Minibinder variants against the chromosome partition protein Smc

The target is the chromosome partition protein Smc from Thermus.

Target sequence: MFHWDDDLERRMRAELARREMWEKPLREEIGRLQLEVWRLKQLVQHLQGDKEALRWKVREVLLERAFPEEELLWAKRVLEEAWLELSLMGSERASEVSQLIHHLERIWNARNPRRSISEPPPPEP

Starting binder sequence: MSREEKMRLLDRLAEELVPIFRRDRKRSGMSAREVSKILAITLIEMAEADSPELMERARELAERVVQ

Computed backbone of the complex, before any changes:
């Protein structure tokens, strides 16, 4: 039958203890770094969301300032004609122009909740 | 996208869109200045122009509507 050598068992225990002594700090450091990476990824996602929300708001303000209310109807007409021509050509740009038309409509609706951008603006003296 | 990539995108967009907006100008009755403004904003939005250099390029390209 097989018998364990007391001296061999002692040597194996000493080696395992030695490996644990240097491996444990490494495992702990890996865990700490993994948590830090996770925290940084969460921060990046949050900041990217904030950046996109701010870019969206700036775009809305710029469109509102670039087009006074009476000019929105004309801008929409120009973009709709461009959209139609791009659509007939099969250009992928048609969808991008449509998104811009949608943005102008949202600006108009925010200013005039009871009126559609399809209606002409009130006459001015 | 890098600034250079956005610059090249602006040039490609203008090649496609300037002829369309020129025809649009004639149909709409709007001045070339007004149609150029609309195109410049369109280029800025499509290329996500986020630097003064990119915005100036978009404006320059849109001025081709006048010609």
């Amino acid at each position: 039958m097989f018998h364990w050598d007391d001296d061999l068992e002692r040597r194996m225990r000493a080696e395992l203890a030695r490996r644990e002594m240097w491996e444990k700090p490494l495992r702990e450091e890996i865990g700490r770094l993994q948590l830090e990476v996770w925290r940084l990824k969460q921060l990046v996602q949050h900041l990217q969301g904030d950046k996109e929300a701010l870019r969206w708001k700036v775009r809305e303000v710029l469109l509102e300032r670039a087009f006074p209310e009476e000019e929105l109807l004309w801008a929409k007409r120009v973009l709709e004609e461009a959209w139609l021509e791009l659509s007939l050509m099969g250009s992928e740009r048609a969808s991008e122009v449509s998104q811009l038309i949608h943005h102008l409509e949202r600006i108009w609706n925010a200013r005039n909740p009871r009126r559609s951008i399809s209606e002409p603006p009130p006459p001015e003296p | 996208m890098s600034r250079e990539e956005k610059m090249r995108l602006l040039d490609r967009l203008a090649e496609e869109l300037v002829p369309i907006f020129r025809r649009d100008r004639k149909r709409s009755g709007m001045s070339a200045r007004e149609v150029s403004k609309i195109l410049a904003i369109t280029l800025i939005e499509m290329a996500e122009a986020d630097s003064p250099e990119l915005m100036e390029r978009a404006r320059e390209l849109a001025e081709r509507v006048v010609q």

Nothing here rests on a measurement: every structure and every effect is a computed prediction.

Lysine in place of Ile20, in the binder's first helix, is predicted to be strongly deleterious. The isoleucine lies against target Ala82, Glu85 and Leu86, whereas the mutant cannot be placed on the target with confidence. Although Glu85 offers an opposite charge, the alanine and leucine probably make this patch too nonpolar for a lysine.

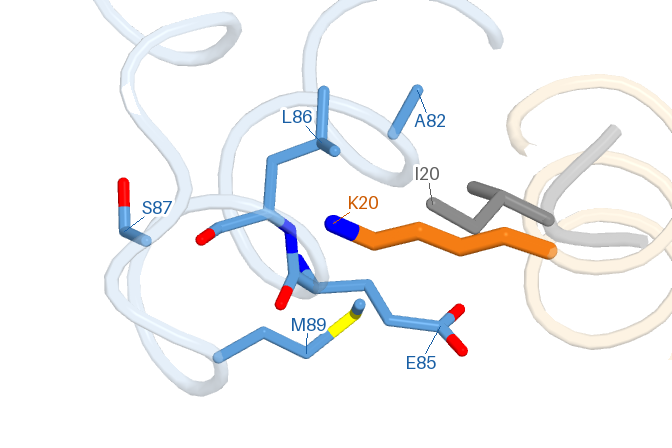
Lysine in place of Ile20, overlaid on the parent's pose near target Ala82, Glu85 and Leu86, with the old side chain gray, the new one orange and target residues blue. Each close-up shows one of several predicted models, with close polar atoms joined by dashes; the description keeps to bonds found in a majority of the models.

Isoleucine in place of Glu48, in a binder loop, is predicted to be strongly deleterious. The glutamate only grazes target Arg55, yet no reliable complex emerges for the mutant. A negative charge near that arginine may help, but so slight a contact does not explain so large an effect.

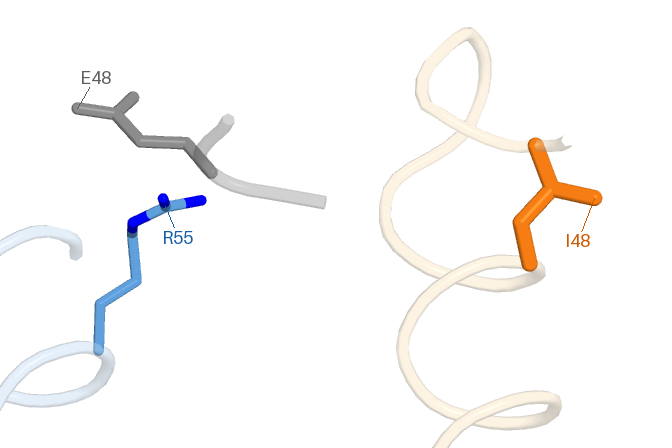
Isoleucine in place of Glu48, overlaid on the parent's pose beside target Arg55.

With methionine in place of Ile20, the predicted effect is highly deleterious. The mutant has no dependable binding geometry, even though its side chain remains nonpolar. Methionine is longer and more flexible, and may fit target Ala82, Glu85 and Leu86 less snugly than the compact, branched isoleucine.

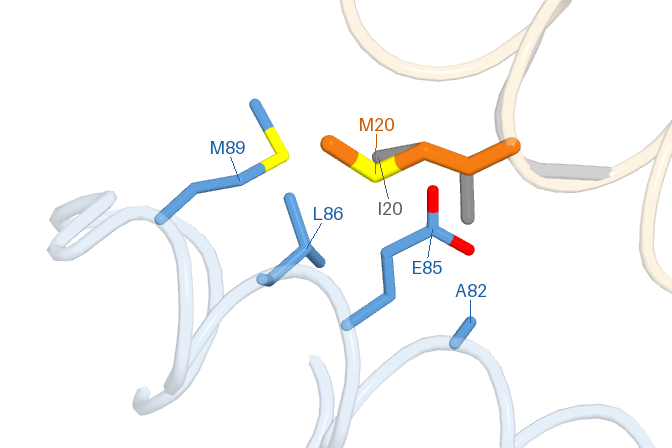
Methionine in place of Ile20, overlaid on the parent's pose near target Ala82, Glu85, Leu86 and Met89.

Leucine in place of the binder's loop residue Asp50 is predicted to be strongly deleterious. The aspartate forms a salt bridge with target Arg55, and the mutant's placement is uncertain. The likely cost is the exchange of a charge pair for a hydrocarbon side chain that cannot replace it.

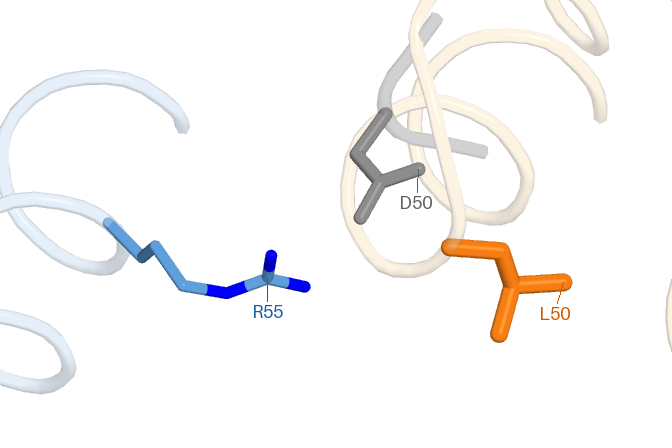
Leucine in place of Asp50, overlaid on the parent's pose beside target Arg55.

For glutamate in place of Leu17, in the first helix, the prediction is strongly deleterious. The leucine makes a hydrophobic contact with target Leu86, while the mutant yields no trustworthy complex. A carboxylate here would presumably have to shed water to sit against a nonpolar surface.

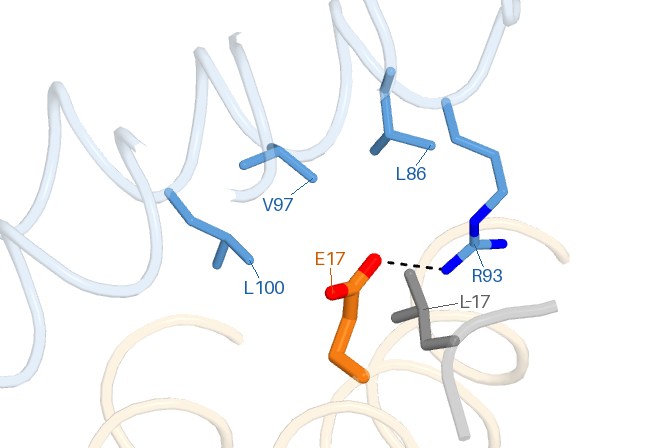
Glutamate in place of Leu17, with target Leu86, Arg93, Val97 and Leu100.

Lysine in place of Glu45, in the binder's second helix, is predicted to be deleterious. The glutamate rests against target Arg59 and forms a salt bridge with it. The mutant's position is unresolved, but reversing the charge plausibly turns that attraction into repulsion.

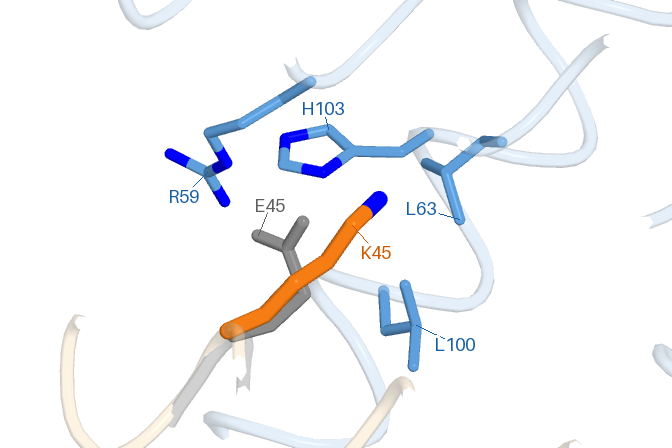
Lysine in place of Glu45, overlaid on the parent's pose near target Arg59, Leu63, Leu100 and His103.

The mutant with leucine in place of Ile20 is predicted to be deleterious, though less so than those with lysine or methionine. It too lacks a well-defined complex. Leucine matches isoleucine in size but branches one carbon farther out, which suggests that the surface at target Ala82, Glu85 and Leu86 is sensitive to shape.

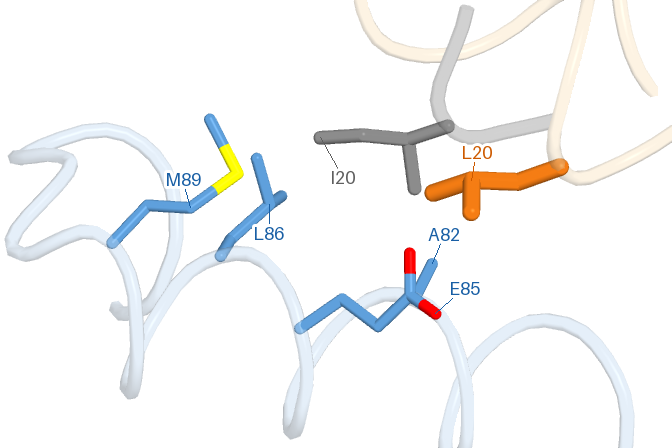
Leucine in place of Ile20, with target Ala82, Glu85, Leu86 and Met89.

Arginine in place of Ile20 is predicted to be strongly deleterious. No reliable contacts can be assigned to the arginine. As with lysine, a possible pairing with target Glu85 seems a poor trade for isoleucine's fit against Ala82 and Leu86.

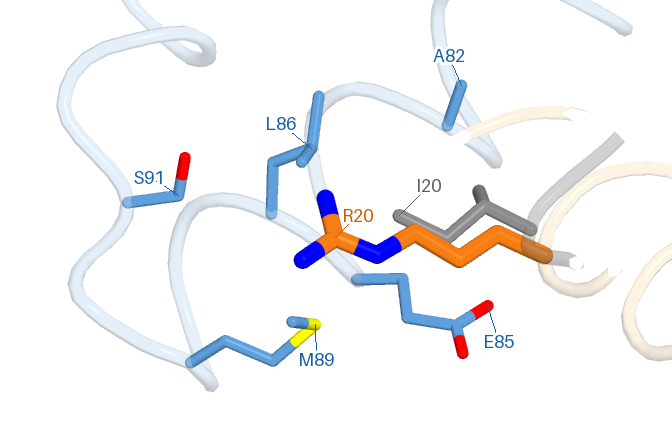
Arginine in place of Ile20, overlaid on the parent's pose near target Ala82, Glu85, Leu86 and Met89.

Leucine in place of Ile38, in the second helix, has a deleterious predicted effect. The isoleucine nestles among target Phe67, Ala75, Val78 and Leu79, and the mutant cannot be positioned with any certainty. Both side chains suit a hydrophobic patch chemically, so the difference probably lies in their branching.

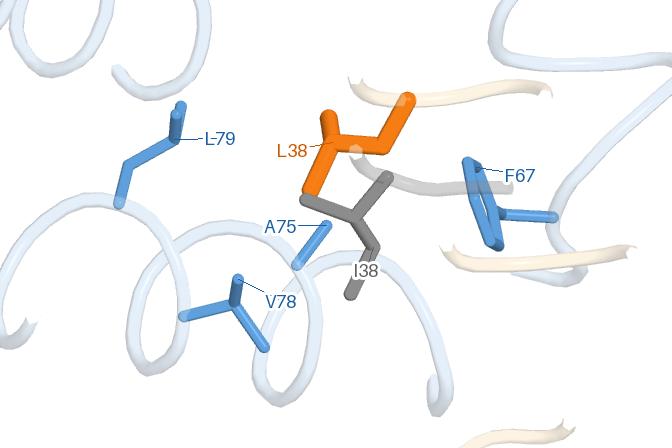
Leucine in place of Ile38, with target Phe67, Ala75, Val78 and Leu79.

Aspartate in place of Arg27, in the first helix, is predicted to be deleterious. The arginine forms salt bridges with target Glu81 and Glu85, whereas the mutant's binding mode is unclear. Aspartate cannot make those bridges and would likely be repelled by both glutamates.

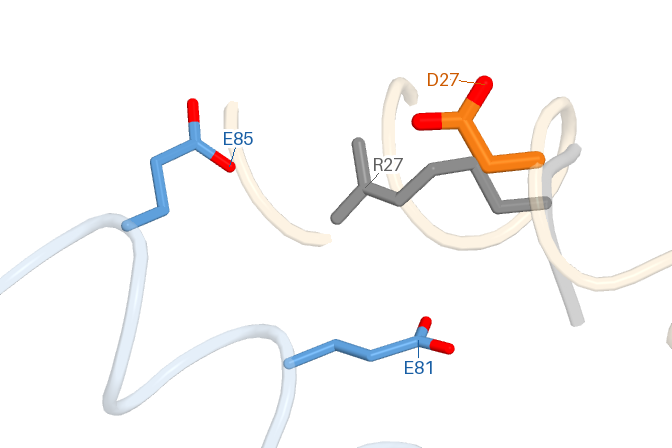
Aspartate in place of Arg27, with target Glu81 and Glu85.

Isoleucine in place of Asp24, in the first helix, is predicted to be strongly beneficial. The aspartate touches target Val78 and Glu81 and has a hydrogen bond to the backbone of Ala82, but it holds a negative charge close to that of Glu81. Isoleucine lies against all three residues. Relief of the repulsion and better nonpolar packing appear to outweigh the loss of the hydrogen bond and of binder Lys37's packing against target Ala66. This mutant becomes the parent sequence.

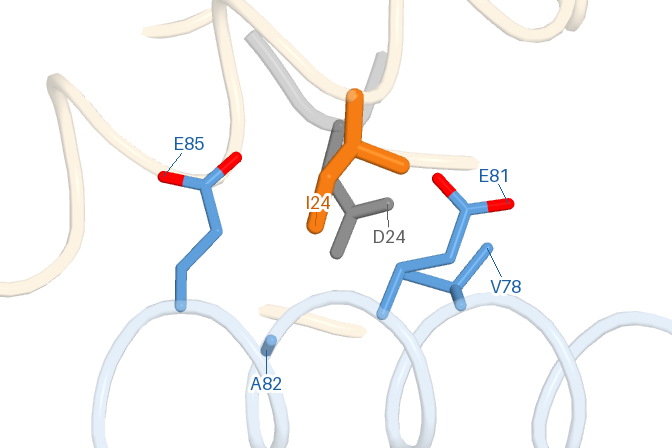
Isoleucine in place of Asp24, with target Val78, Glu81, Ala82 and Glu85.

Threonine in place of Ile24 is predicted to be deleterious relative to the new parent sequence. It keeps the contacts with target Val78 and Glu81 but no longer reaches Ala82. Added packing elsewhere, of binder Phe21 against target Leu79 and binder Glu45 against target Arg59, does not compensate. Since threonine is also uncharged, isoleucine's larger nonpolar surface seems to matter in its own right.

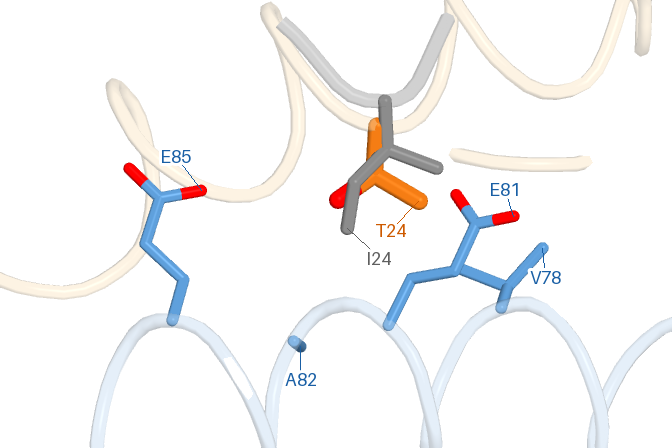
Threonine in place of Ile24, with target Val78, Glu81, Ala82 and Glu85.

With tyrosine in place of Glu34, in the second helix, the predicted effect is neutral. The glutamate leans on target Trp74 in the parent, and the tyrosine leans on target Glu71 instead. One contact apparently stands in for the other, and the parent sequence keeps Glu34.

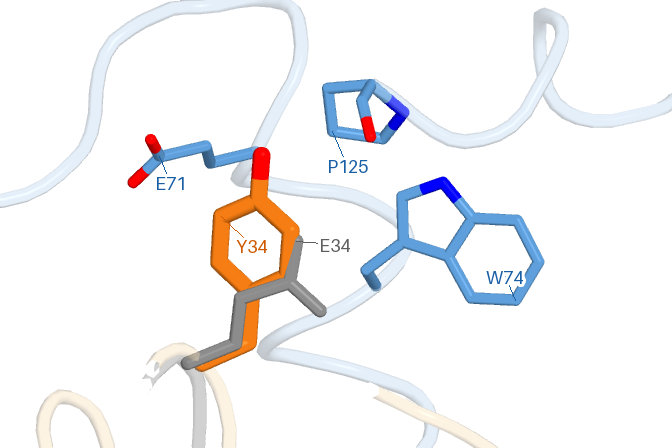
Tyrosine in place of Glu34, with target Glu71, Trp74 and Pro125.

Leucine in place of Ile38, now in the parent sequence carrying Ile24, is again predicted to be deleterious. Leucine meets target Phe67, Ala75, Val78 and Leu79, as isoleucine does, and also reaches Trp74, while binder Glu45 gains packing against target Arg59. These contacts do not account for the decline, but the same result in two backgrounds points to a preference for isoleucine's shape.

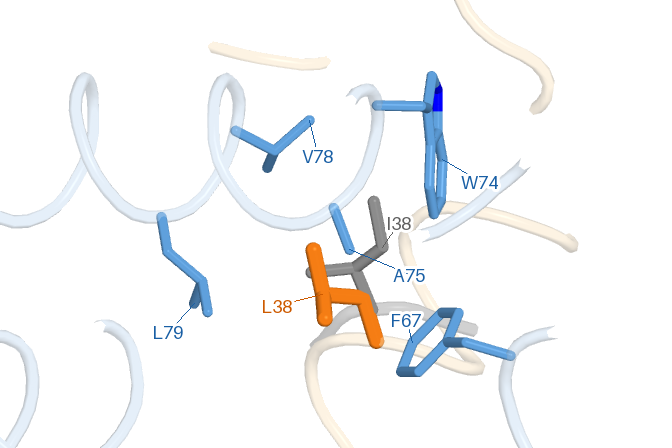
Leucine in place of Ile38, with target Phe67, Trp74, Ala75, Val78 and Leu79.

Phenylalanine in place of Ile41, in the second helix, is predicted to be neutral. The ring retains isoleucine's contacts with target Ala66 and Phe67 and extends to Leu63. Binder Lys37 regains its packing against target Ala66, but binder Glu45 loses touch with target Leu63. The gains and the loss may cancel, and Ile41 stays.

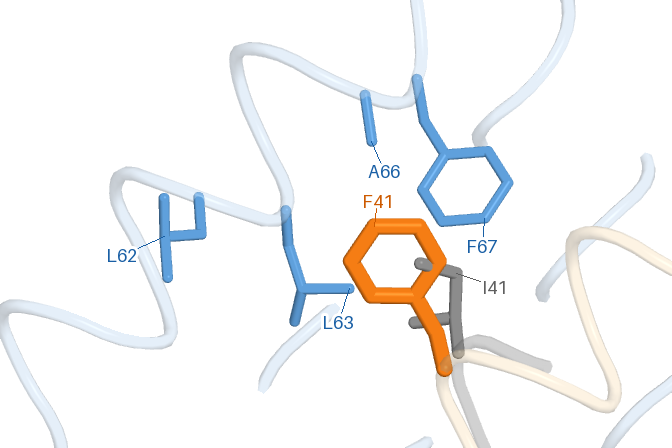
Phenylalanine in place of Ile41, with target Leu62, Leu63, Ala66 and Phe67.

Tyrosine in place of Glu45 is predicted to be beneficial. In the parent, the glutamate forms a salt bridge with target Arg59 and touches Leu63 and Leu100. Tyrosine gives up the bridge but lies against target Arg59, Leu63, Leu100 and His103, with a hydrogen bond to His103 and a backbone hydrogen bond to Arg59. Nearby, binder Ile41 and Ile44 gain contact with target Leu62, and binder Met46 exchanges target Val97 for Arg93. An aromatic ring with a polar tip probably suits this mixed surface better than either glutamate or lysine. The substitution is kept.

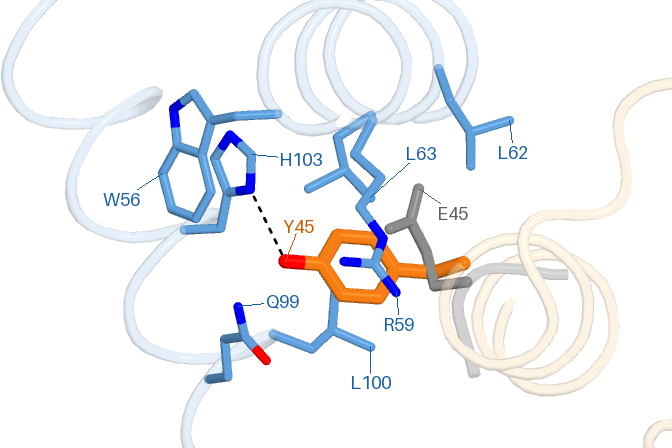
Tyrosine in place of Glu45, with target Arg59, Leu62, Leu63, Leu100 and His103.

The best design overall carries isoleucine in place of Asp24 and tyrosine in place of Glu45. Together, these substitutions are predicted to be strongly beneficial relative to the starting binder.

Final binder sequence: MSREEKMRLLDRLAEELVPIFRRIRKRSGMSAREVSKILAITLIYMAEADSPELMERARELAERVVQ

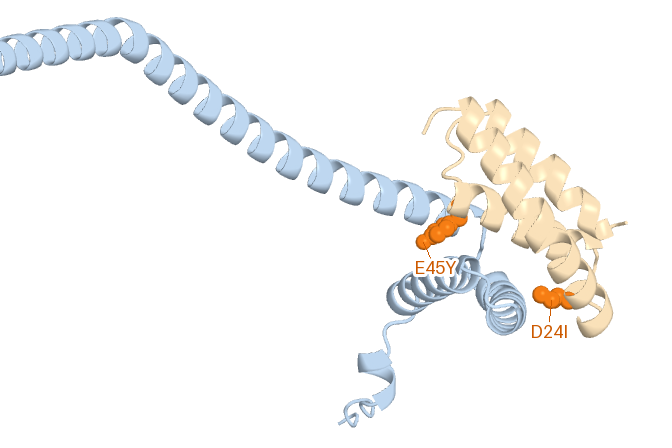
The whole final complex, with the target pale blue, the binder pale orange, and the substituted side chains Ile24 and Tyr45 as orange spheres.

Along the binder's first helix, the predictions favor a nonpolar face of Leu17, Ile20, Phe21 and Ile24 covering target Val78, Ala82 and Leu86. On the second helix they favor Ile38 in the patch around target Phe67 and Leu79, and tyrosine at position 45 against target Leu63, Leu100 and His103. Isoleucine does best among the residues tried at binder positions 20, 24 and 38, while position 34 tolerates tyrosine and position 41 phenylalanine.

Around this core, the predictions favor complementary charges. Binder Arg23 and Arg27 both pair with target Glu85, Arg27 also with Glu81, and binder Glu16 with target Arg93, although only Arg27 is tested by substitution. The binder's loop does better with Glu48 and Asp50 left acidic; in the final model it is Glu48 that bridges to target Arg55 and Arg59. The changes predicted to be worth avoiding in the binder are an acidic residue at 17, 24 or 27, a basic one at 20 or 45, a nonpolar one at 48 or 50, and even the seemingly conservative exchange of isoleucine for leucine at 20 or 38.